The binder, a nanobody, covers a largely hydrophobic surface of a DUF2071 domain-containing protein from Natrialbaceae, formed by strands, a helix and nearby loops, with charged side chains among them.

Target sequence: MVWRDGAFLHWPVDPDRLRPHVPDRFDLETFEDRAWLSIVPFVLARAGVRDTPSAMRVTRPELNLRTYVRYRDVSGLYFFSIDIDGPWLAFLARRGLDVPCFDARQHVDGIDGQVAFSSERDDASGAPARFDAEYRPIAPPTRAQPDSLTHWLAERRRVLVPRGDRTLVAEIAHEPWSLAPAEVTIRENDLFDAADVPTPAGDPLAHYCERLEIAGSIPRFL

Starting binder: QVQLQESGGGLVAAGGSLRLSCAASGNIDTVIMYGWYRQAPGKERELVASIFYNGFTLYADSVKGRFTISRDNAKNTVYLAMASLKPEDTAVYYCAAAELYWYGAGLELLLKFNYWGQGTQVTVSS

Structure prediction before any mutation:
């Protein structure tokens, strides 16, 4: 699978204000005494899809809202919401897998390195949510330093999902991110309100990645 | 790595009832969903009922209201209770287990039934 044309939008937040919204089993992770909320718009595609017959192309926009947690000795991502353009996949993920996934009408358009991403949740099982942003790289991409905030936010190798009294972990396998600083204009964003989490103040720390190949894994219980 | 063993098949009169069992063993921590399939002579194998790890269930239209899938997590056993049986329910019934593949930092899921039991015969006489 190929992750493409995506942005990482990060806001610091008071950990005491975010803590009540994270399941009790997870420790909320912080960097320099701040918790972080991230919105990540992107496109998933199959590797080699570009030159493949259209009947074999699979591309799907995705929009997630996440924070950074620890369960026992395992650090990972916790998703507050995942919006996709796929009513059946959203239903299966939510009802069958306990993932907070919602169907949304999504449109992604790219012209000369600028991406326009719009999402409008169309799923009665969740609160309405709109997201509308444009983003582009403003410098060449680099790999983040191991001790940096950017590395701590981006180089996450696990997703953690509560499932009843157990916790599911999914491994994320890819090369390190090559991230460019990004300029972003957010025209609408009610994802924080829709997830009932604190709305952070100010402009996000923003990065862009054009493309990264990602390997799948089989999740397991902890 | 997942082993599935069906039991409870047999001969039953039309209108009767039967309960199938599927004992799961091995490395079942990767299993997200169990299903019952059936295959009548000369026909394609078809999904009859499925149950997710959280208890969510799906049924084929042909069995809705007559069949019930359930599981006992302590025994790692999945059941198919079949009522109001008809001759067209005659088939070999297979238990299957599905694994989930998760791709990358986003949600891309591929659900595959990778493990199958040997099957148990259900025969409904008119």
């Amino acid at each position: 699978m190929v992750w493409r044309d995506g942005a990482f939008l990060h806001w610091p937040v008071d950990p005491d204000r975010l803590r009540p919204h994270v399941p009790d089993r997870f420790d909320l992770e912080t960097f320099e005494d701040r918790a972080w909320l991230s919105i990540v718009p992107f496109v998933l595609a199959r590797a080699g899809v570009r030159d493949t017959p259209s009947a074999m192309r699979v591309t799907r926009p995705e929009l997630n809202l996440r924070t950074y947690v620890r369960y026992r000795d395992v650090s990972g991502l916790y998703f507050f919401s995942i919006d996709i353009d796929g009513p059946w996949l959203a239903f299966l993920a939510r009802r069958g897998l306990d993932v907070p996934c919602f169907d949304a009408r999504q449109h992604v358009d790219g012209i000369d390195g600028q991406v326009a991403f719009s999402s409008e949740r169309d799923d009665a099982s969740g609160a309405p949510a709109r997201f509308d942003a444009e983003y582009r790289p403003i410098a060449p991409p680099t790999r983040a330093q191991p001790d940096s905030l950017t590395h701590w936010l981006a180089e996450r190798r696990r997703v953690l999902v509560p499932r009843g009294d157990r916790t599911l972990v999914a491994e994320i396998a890819h090369e390190p991110w090559s991230l460019a600083p990004a300029e972003v204009t957010i025209r609408e964003n009610d994802l924080f309100d829709a997830a009932d989490v604190p709305t952070p103040a100010g402009d996000p720390l923003a990065h862009y990645c054009e493309r990264l190949e990602i390997a799948g894994s089989i999740p397991r219980f902890l | 790595q997942v082993q599935l063993q069906e039991s409870g098949g047999g001969l039953v009169a039309a209108g009767g009832s039967l309960r199938l069992s599927c004992a799961a063993s091995g490395n079942i921590d990767t299993v997200i969903m169990y299903g019952w399939y059936r295959q009548a002579p000369g026909k394609e194998r078809e999904l009859v009922a499925s149950i997710f790890y959280n208890g969510f269930t799906l049924y084929a239209d042909s069995v809705k209201g007559r069949f019930t899938i359930s599981r006992d997590n302590a025994k790692n056993t999945v059941y198919l209770a079949m009522a109001s049986l008809k001759p067209e329910d005659t088939a070999v019934y297979y238990c299957a287990a599905a694994e989930l593949y998760w791709y990358g930092a986003g949600l891309e899921l591929l659900l595959k039934f990778n493990y199958w039991g040997q099957g148990t015969q259900v025969t409904v006489s008119s």

All structures and outcomes here are computed predictions, not measurements. Residues are numbered sequentially along each chain, not by an antibody scheme. Every mutation is in the binder, and each mutant is built from and compared with the best design so far.

## Mutant 1: F52W, G106A, L107M

In CDR2, Phe52 rests on target Leu92 and Gly96. In CDR3, Gly106 makes little contact, while Leu107 meets target Ile82 and Cys101. The predicted verdict on binding is an improvement, and all three mutations are kept.

Trp52 retains the same partners, Ala106 reaches target Phe42 and Leu44, and Met107 lies against target Ile82, Ile84, Ala93 and Val99, adding a backbone hydrogen bond to Arg60. Fuller hydrophobic packing probably helps, though no single mutation can be credited.

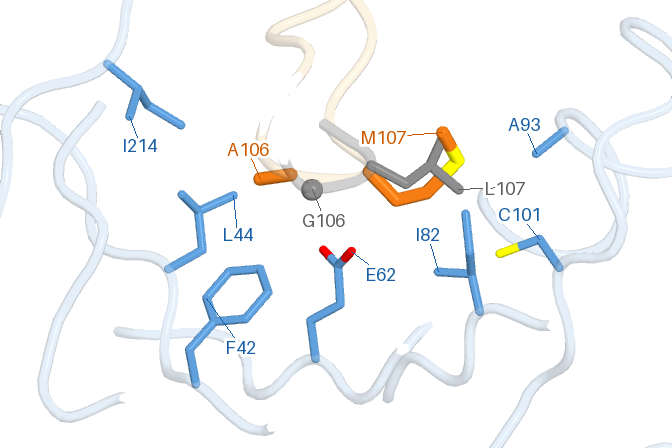
L107M and G106A near target Phe42, Leu44, Ile82 and Ala93, with old side chains gray, new ones orange and target residues blue. Dashes in these pictures mark polar contacts in a single prediction; the text goes by what most predictions agree on, which may be fewer bonds.

## Mutant 2: L100A, W102D

Leu100 touches target Leu97. Trp102 sits among target Val99, Val159, Val161, Ala170 and Pro219, its backbone hydrogen-bonded to Ser217. With both CDR3 residues replaced, the computed outcome is a steep decline in binding.

No reliable bound structure emerges. Exchanging a large aromatic ring for a charge in hydrophobic surroundings is the likelier cause, although Ala100 may contribute.

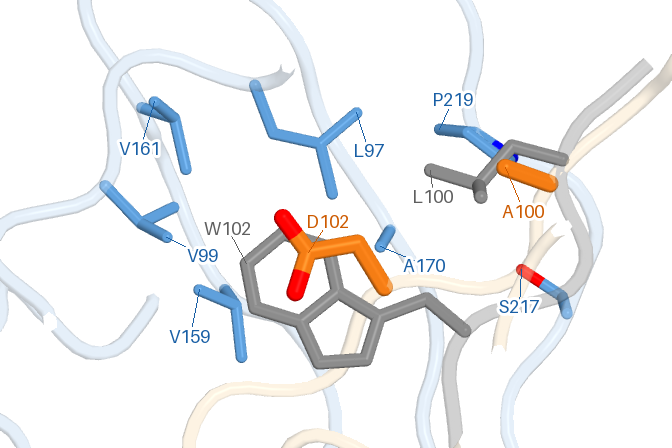
W102D and L100A beside target Leu97, Val99, Val159, Val161 and Pro219.

## Mutant 3: Y53T, F56E

Tyr53 hydrogen-bonds to target Asp98 and Arg163 and touches Phe221, while Phe56 leans on Phe91 and Arg95 of the target helix. After these CDR2 mutations, the binder is expected to bind far more loosely.

The model cannot place it with confidence. Removing both rings may leave this loop too little surface to pack with.

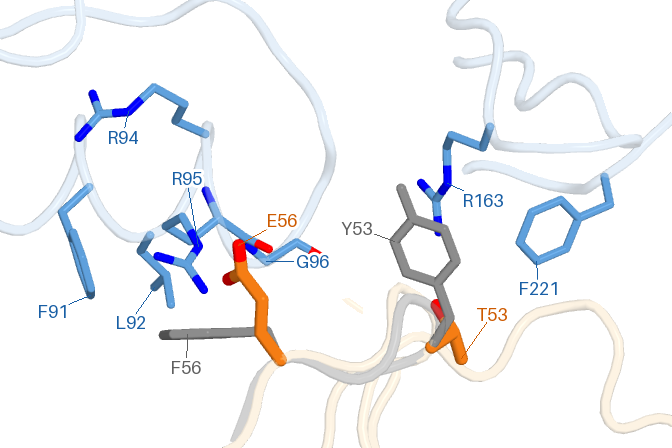
Y53T and F56E, laid onto the earlier design's pose, near target Phe91, Arg95, Arg163 and Phe221.

## Mutant 4: T30S, Y103L

Thr30 in CDR1 touches target Ile218, and Tyr103 covers target Met1 and Ile214 through Gly216. The modelled verdict is that binding worsens.

Again the placement is uncertain. Serine lacks threonine's methyl group and leucine lacks tyrosine's flat face, so either loss could matter.

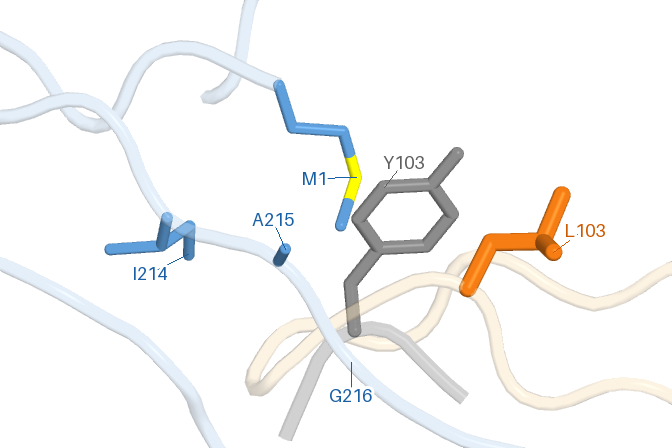
Y103L beside target Met1, Ile214, Ala215 and Gly216.

## Mutant 5: Y53D, A105I

Tyr53 lies by target Asp98, Arg163 and Phe221, and the small Ala105 touches target Ile214. The predicted outcome of replacing them is better binding, so both mutations carry forward.

Asp53 forms salt bridges with target Arg163 and Arg166, while Ile105 extends to target Ile172 and Trp177. Complementary charge and added nonpolar contact are both plausible gains. Position 53 evidently can do without a ring, and the threonine of mutant 3 offered no such charge.

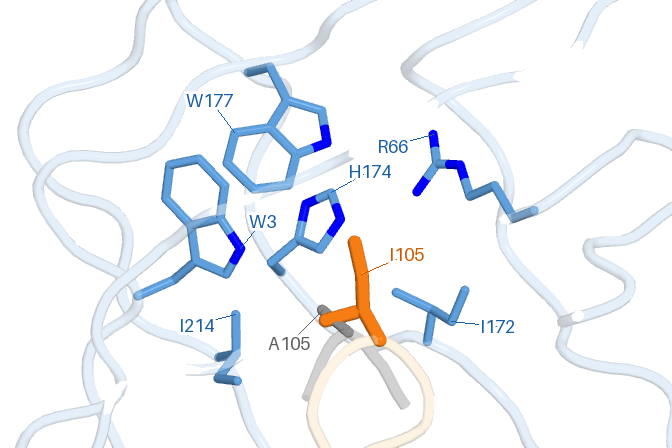
A105I among target Ile172, Trp177 and Ile214.

## Mutant 6: I32M, L100I

Ile32 in CDR1 only grazes the target, and Leu100 contacts target Leu97. After these mutations, the binder is predicted to bind more tightly, and both are retained.

Met32 reaches target Leu168 and Phe221, whereas Ile100 makes only slight contact. Methionine's longer, flexible chain is the more apparent explanation, but it is not tested alone.

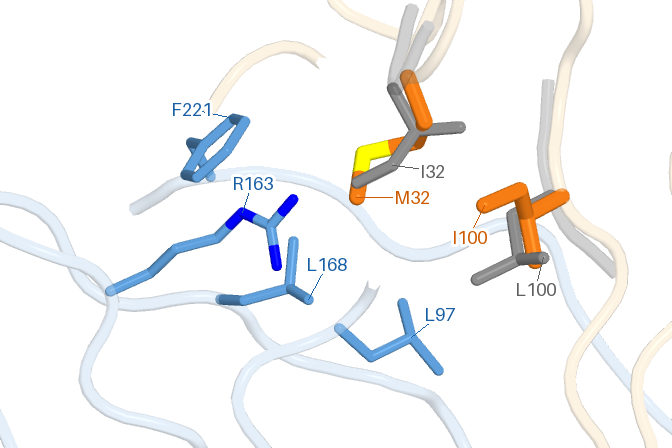
I32M and L100I near target Leu97, Leu168 and Phe221.

## Mutant 7: N54R

Asn54 hydrogen-bonds to target Asp98 and the backbone of Arg95, and touches Arg163. The computed verdict for this single mutation is weaker binding.

Arg54 gains a salt bridge to target Asp98 but loses the bond to the backbone, and binder Met32 leaves target Leu168. A short amide seems to fit better than a long cation beside the target's arginines.

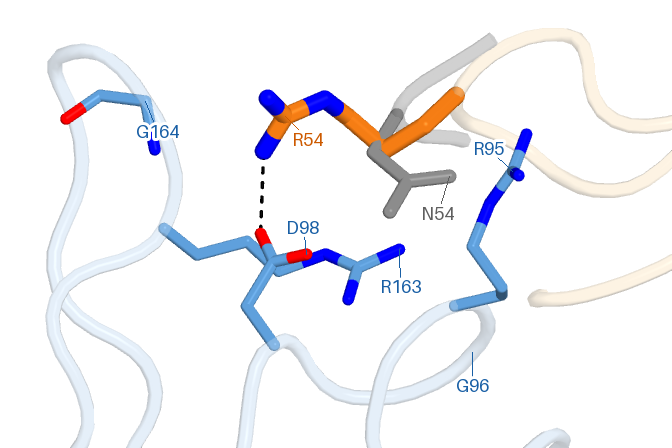
N54R near target Arg95, Asp98 and Arg163.

## Mutant 8: M32E, F56D, E99F

Met32 contacts target Leu168 and Phe221, Phe56 lies along the target helix, and Glu99 touches target Ile218. When all three change, the expected outcome is a large decline in binding.

Phe99 keeps its partner, but Glu32 hardly reaches the target and Asp56 has no stable contact. Putting carboxylates in place of hydrophobic side chains probably costs more than a new salt bridge, from binder Asp29 to target Arg166, returns.

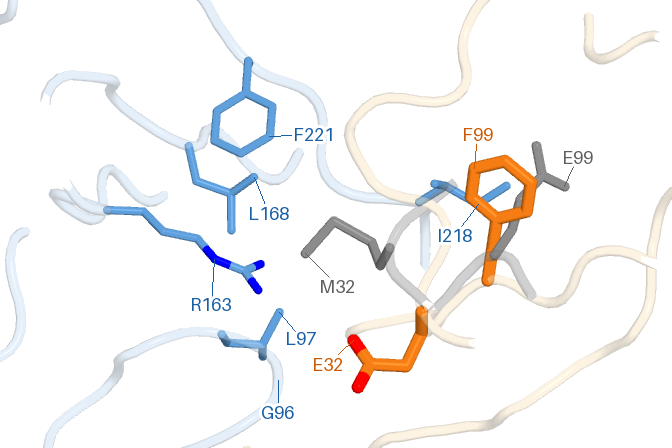
M32E and E99F near target Leu168, Ile218 and Phe221.

## Mutant 9: Y103H, G104R

Tyr103 covers target Met1 and Ile214 through Gly216, and Gly104 passes lightly by target Phe79, Val159 and Ala170. After these mutations, the modelled binding is much looser.

His103 hydrogen-bonds to the backbone of target Gly216 but loses Ile214. Arg104 bonds to the backbone of target Arg156, yet brings its positive charge close to Arg66. Repulsion and crowding may explain why binder Met107 also loses contacts.

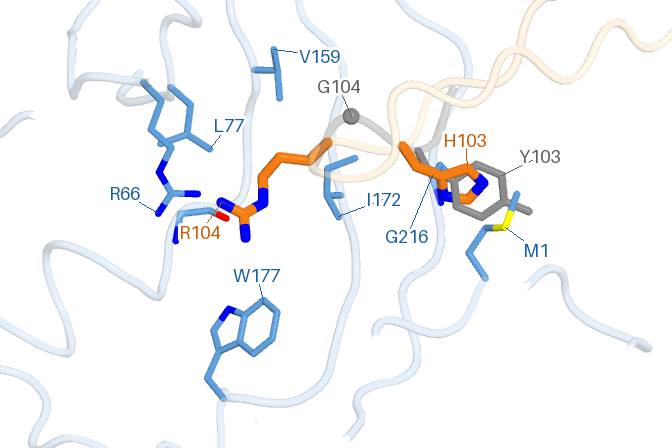
G104R and Y103H near target Met1, Arg66, Arg156 and Gly216.

## Mutant 10: Y101L

Tyr101 lies against target Gly216 and Ser217, hydrogen-bonding to the Gly216 backbone. The predicted verdict is that binding holds about steady, and Tyr101 stays.

Leu101 touches the same residues without the hydrogen bond, suggesting that neither this bond nor the ring is essential.

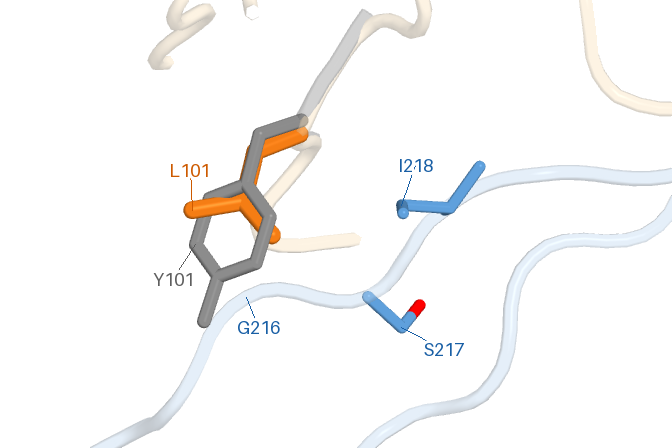
Y101L beside target Gly216, Ser217 and Ile218.

## Mutant 11: M33I

Met33 in CDR1 has no persistent contact with the target. The computed outcome of changing it is improved binding, and the mutation is adopted.

Ile33 makes no lasting contact either, so the interface does not explain the gain. A branched side chain might steady the binder's own loops.

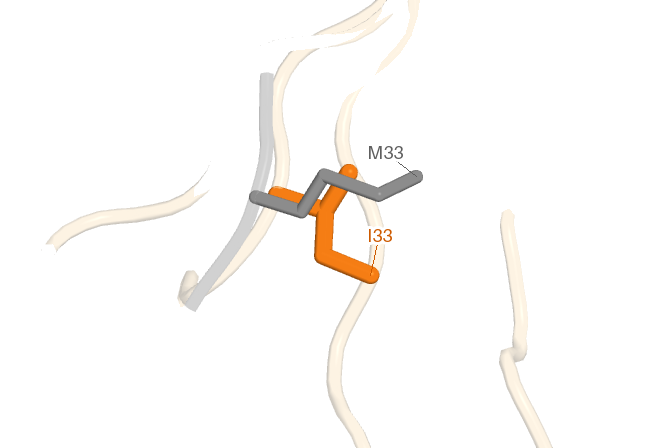
M33I, with no target residue close enough to be drawn.

## Mutant 12: M107Y, L111W

Met107 nestles among target Ile82, Ile84, Leu89, Ala93 and Val99, while Leu111 just brushes target Leu92. After both become aromatic, the binder is expected to bind much more weakly.

Trp111 now rests on target Leu92, but Tyr107 loses target Ile84, Leu89 and the backbone hydrogen bond to Arg60. A rigid ring may suit this pocket less than a flexible chain, though Trp111 could share the blame.

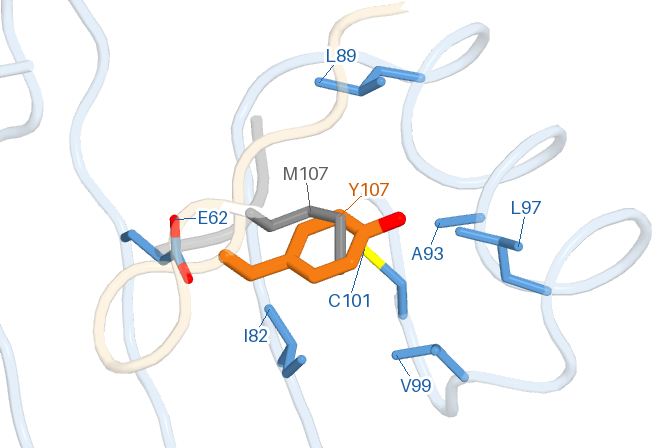
M107Y among target Ile82, Leu89, Ala93 and Val99.

## Mutant 13: L58M, G104L

Leu58 touches target Trp88, and Gly104 makes only glancing contact. The modelled verdict is that binding worsens sharply.

Met58 adds target Leu92, and Leu104 meets target Val159 and Ala170 through Ile172, but binder Phe56 and Met107 each lose contact elsewhere. Together with mutant 9, this suggests that position 104 needs glycine's small size or backbone freedom, although neither mutant isolates it.

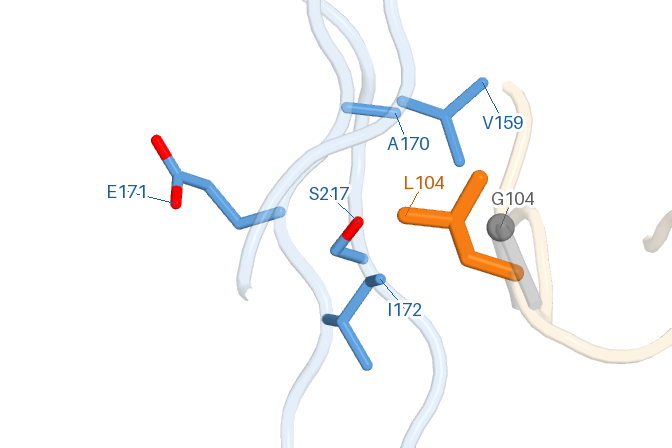
G104L near target Val159, Ala170, Glu171 and Ile172.

## Mutant 14: I100V, A106V

Ile100 sits at the fringe of the interface, and Ala106 touches target Phe42 and Leu44. The predicted outcome is essentially no change in binding, and neither mutation is kept.

Val100 remains peripheral and Val106 meets the same partners as alanine. Small gains and losses elsewhere may cancel.

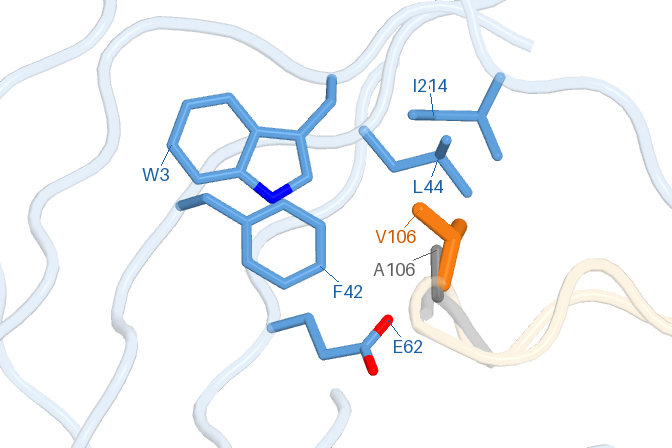
A106V near target Phe42 and Leu44.

## Mutant 15: F56V, Y101W

Phe56 spans target Phe91, Arg95 and Gly96, and Tyr101 here touches target Ile218. After these mutations, computed binding is far weaker.

Trp101 spreads over target Gly216 through Ile218, but Val56 retains only target Arg95, and binder Leu58 loses target Trp88. Every mutant lacking Phe56 fares much worse, which points to its ring, although other mutations always accompany its loss.

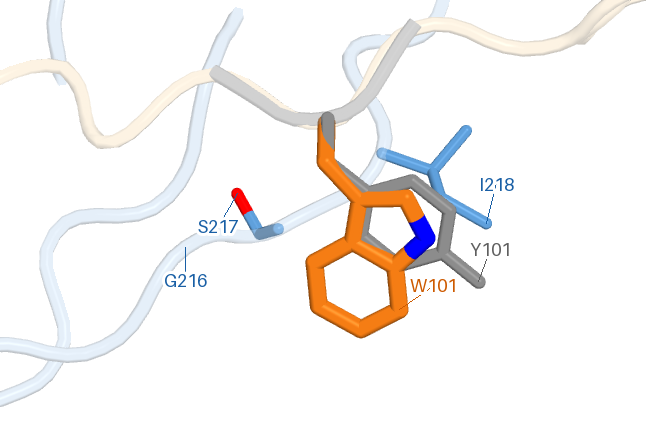
Y101W beside target Gly216, Ser217 and Ile218.

## What the target favors

The best design overall is mutant 11, carrying I32M, M33I, F52W, Y53D, L100I, A105I, G106A and L107M. Its interface is modelled with confidence, and its predicted binding is far better than that of the starting design.

Final binder: QVQLQESGGGLVAAGGSLRLSCAASGNIDTVMIYGWYRQAPGKERELVASIWDNGFTLYADSVKGRFTISRDNAKNTVYLAMASLKPEDTAVYYCAAAEIYWYGIAMELLLKFNYWGQGTQVTVSS

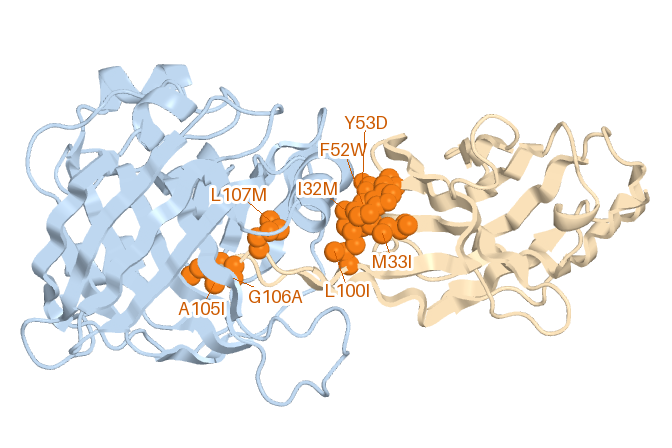
The final complex, with the target pale blue, the binder pale orange and side chains that differ from the start as orange spheres.

The predictions favor a mainly hydrophobic CDR3: aromatic Trp102 among the target's valines, Tyr103 over target Ile214 through Gly216, Ile105 toward target Trp177, a small nonpolar residue at 106, and flexible Met107 by target Ile82 and Ile84. In CDR2, they favor Trp52 and Phe56 against the target helix, acidic Asp53 facing target Arg163 and Arg166, and a short hydrogen-bonding Asn54. In CDR1, Met32 supplies nonpolar reach, and Ile33 appears to help indirectly. Binder positions 100 and 101 tolerate some variation.

Since most mutations come in groups, the warnings are largely inferences. The predictions argue against acidic side chains at binder positions 32, 56 and 102, smaller replacements for Phe56 or Tyr103, bulk at 104, a ring at 107, and arginine at 54.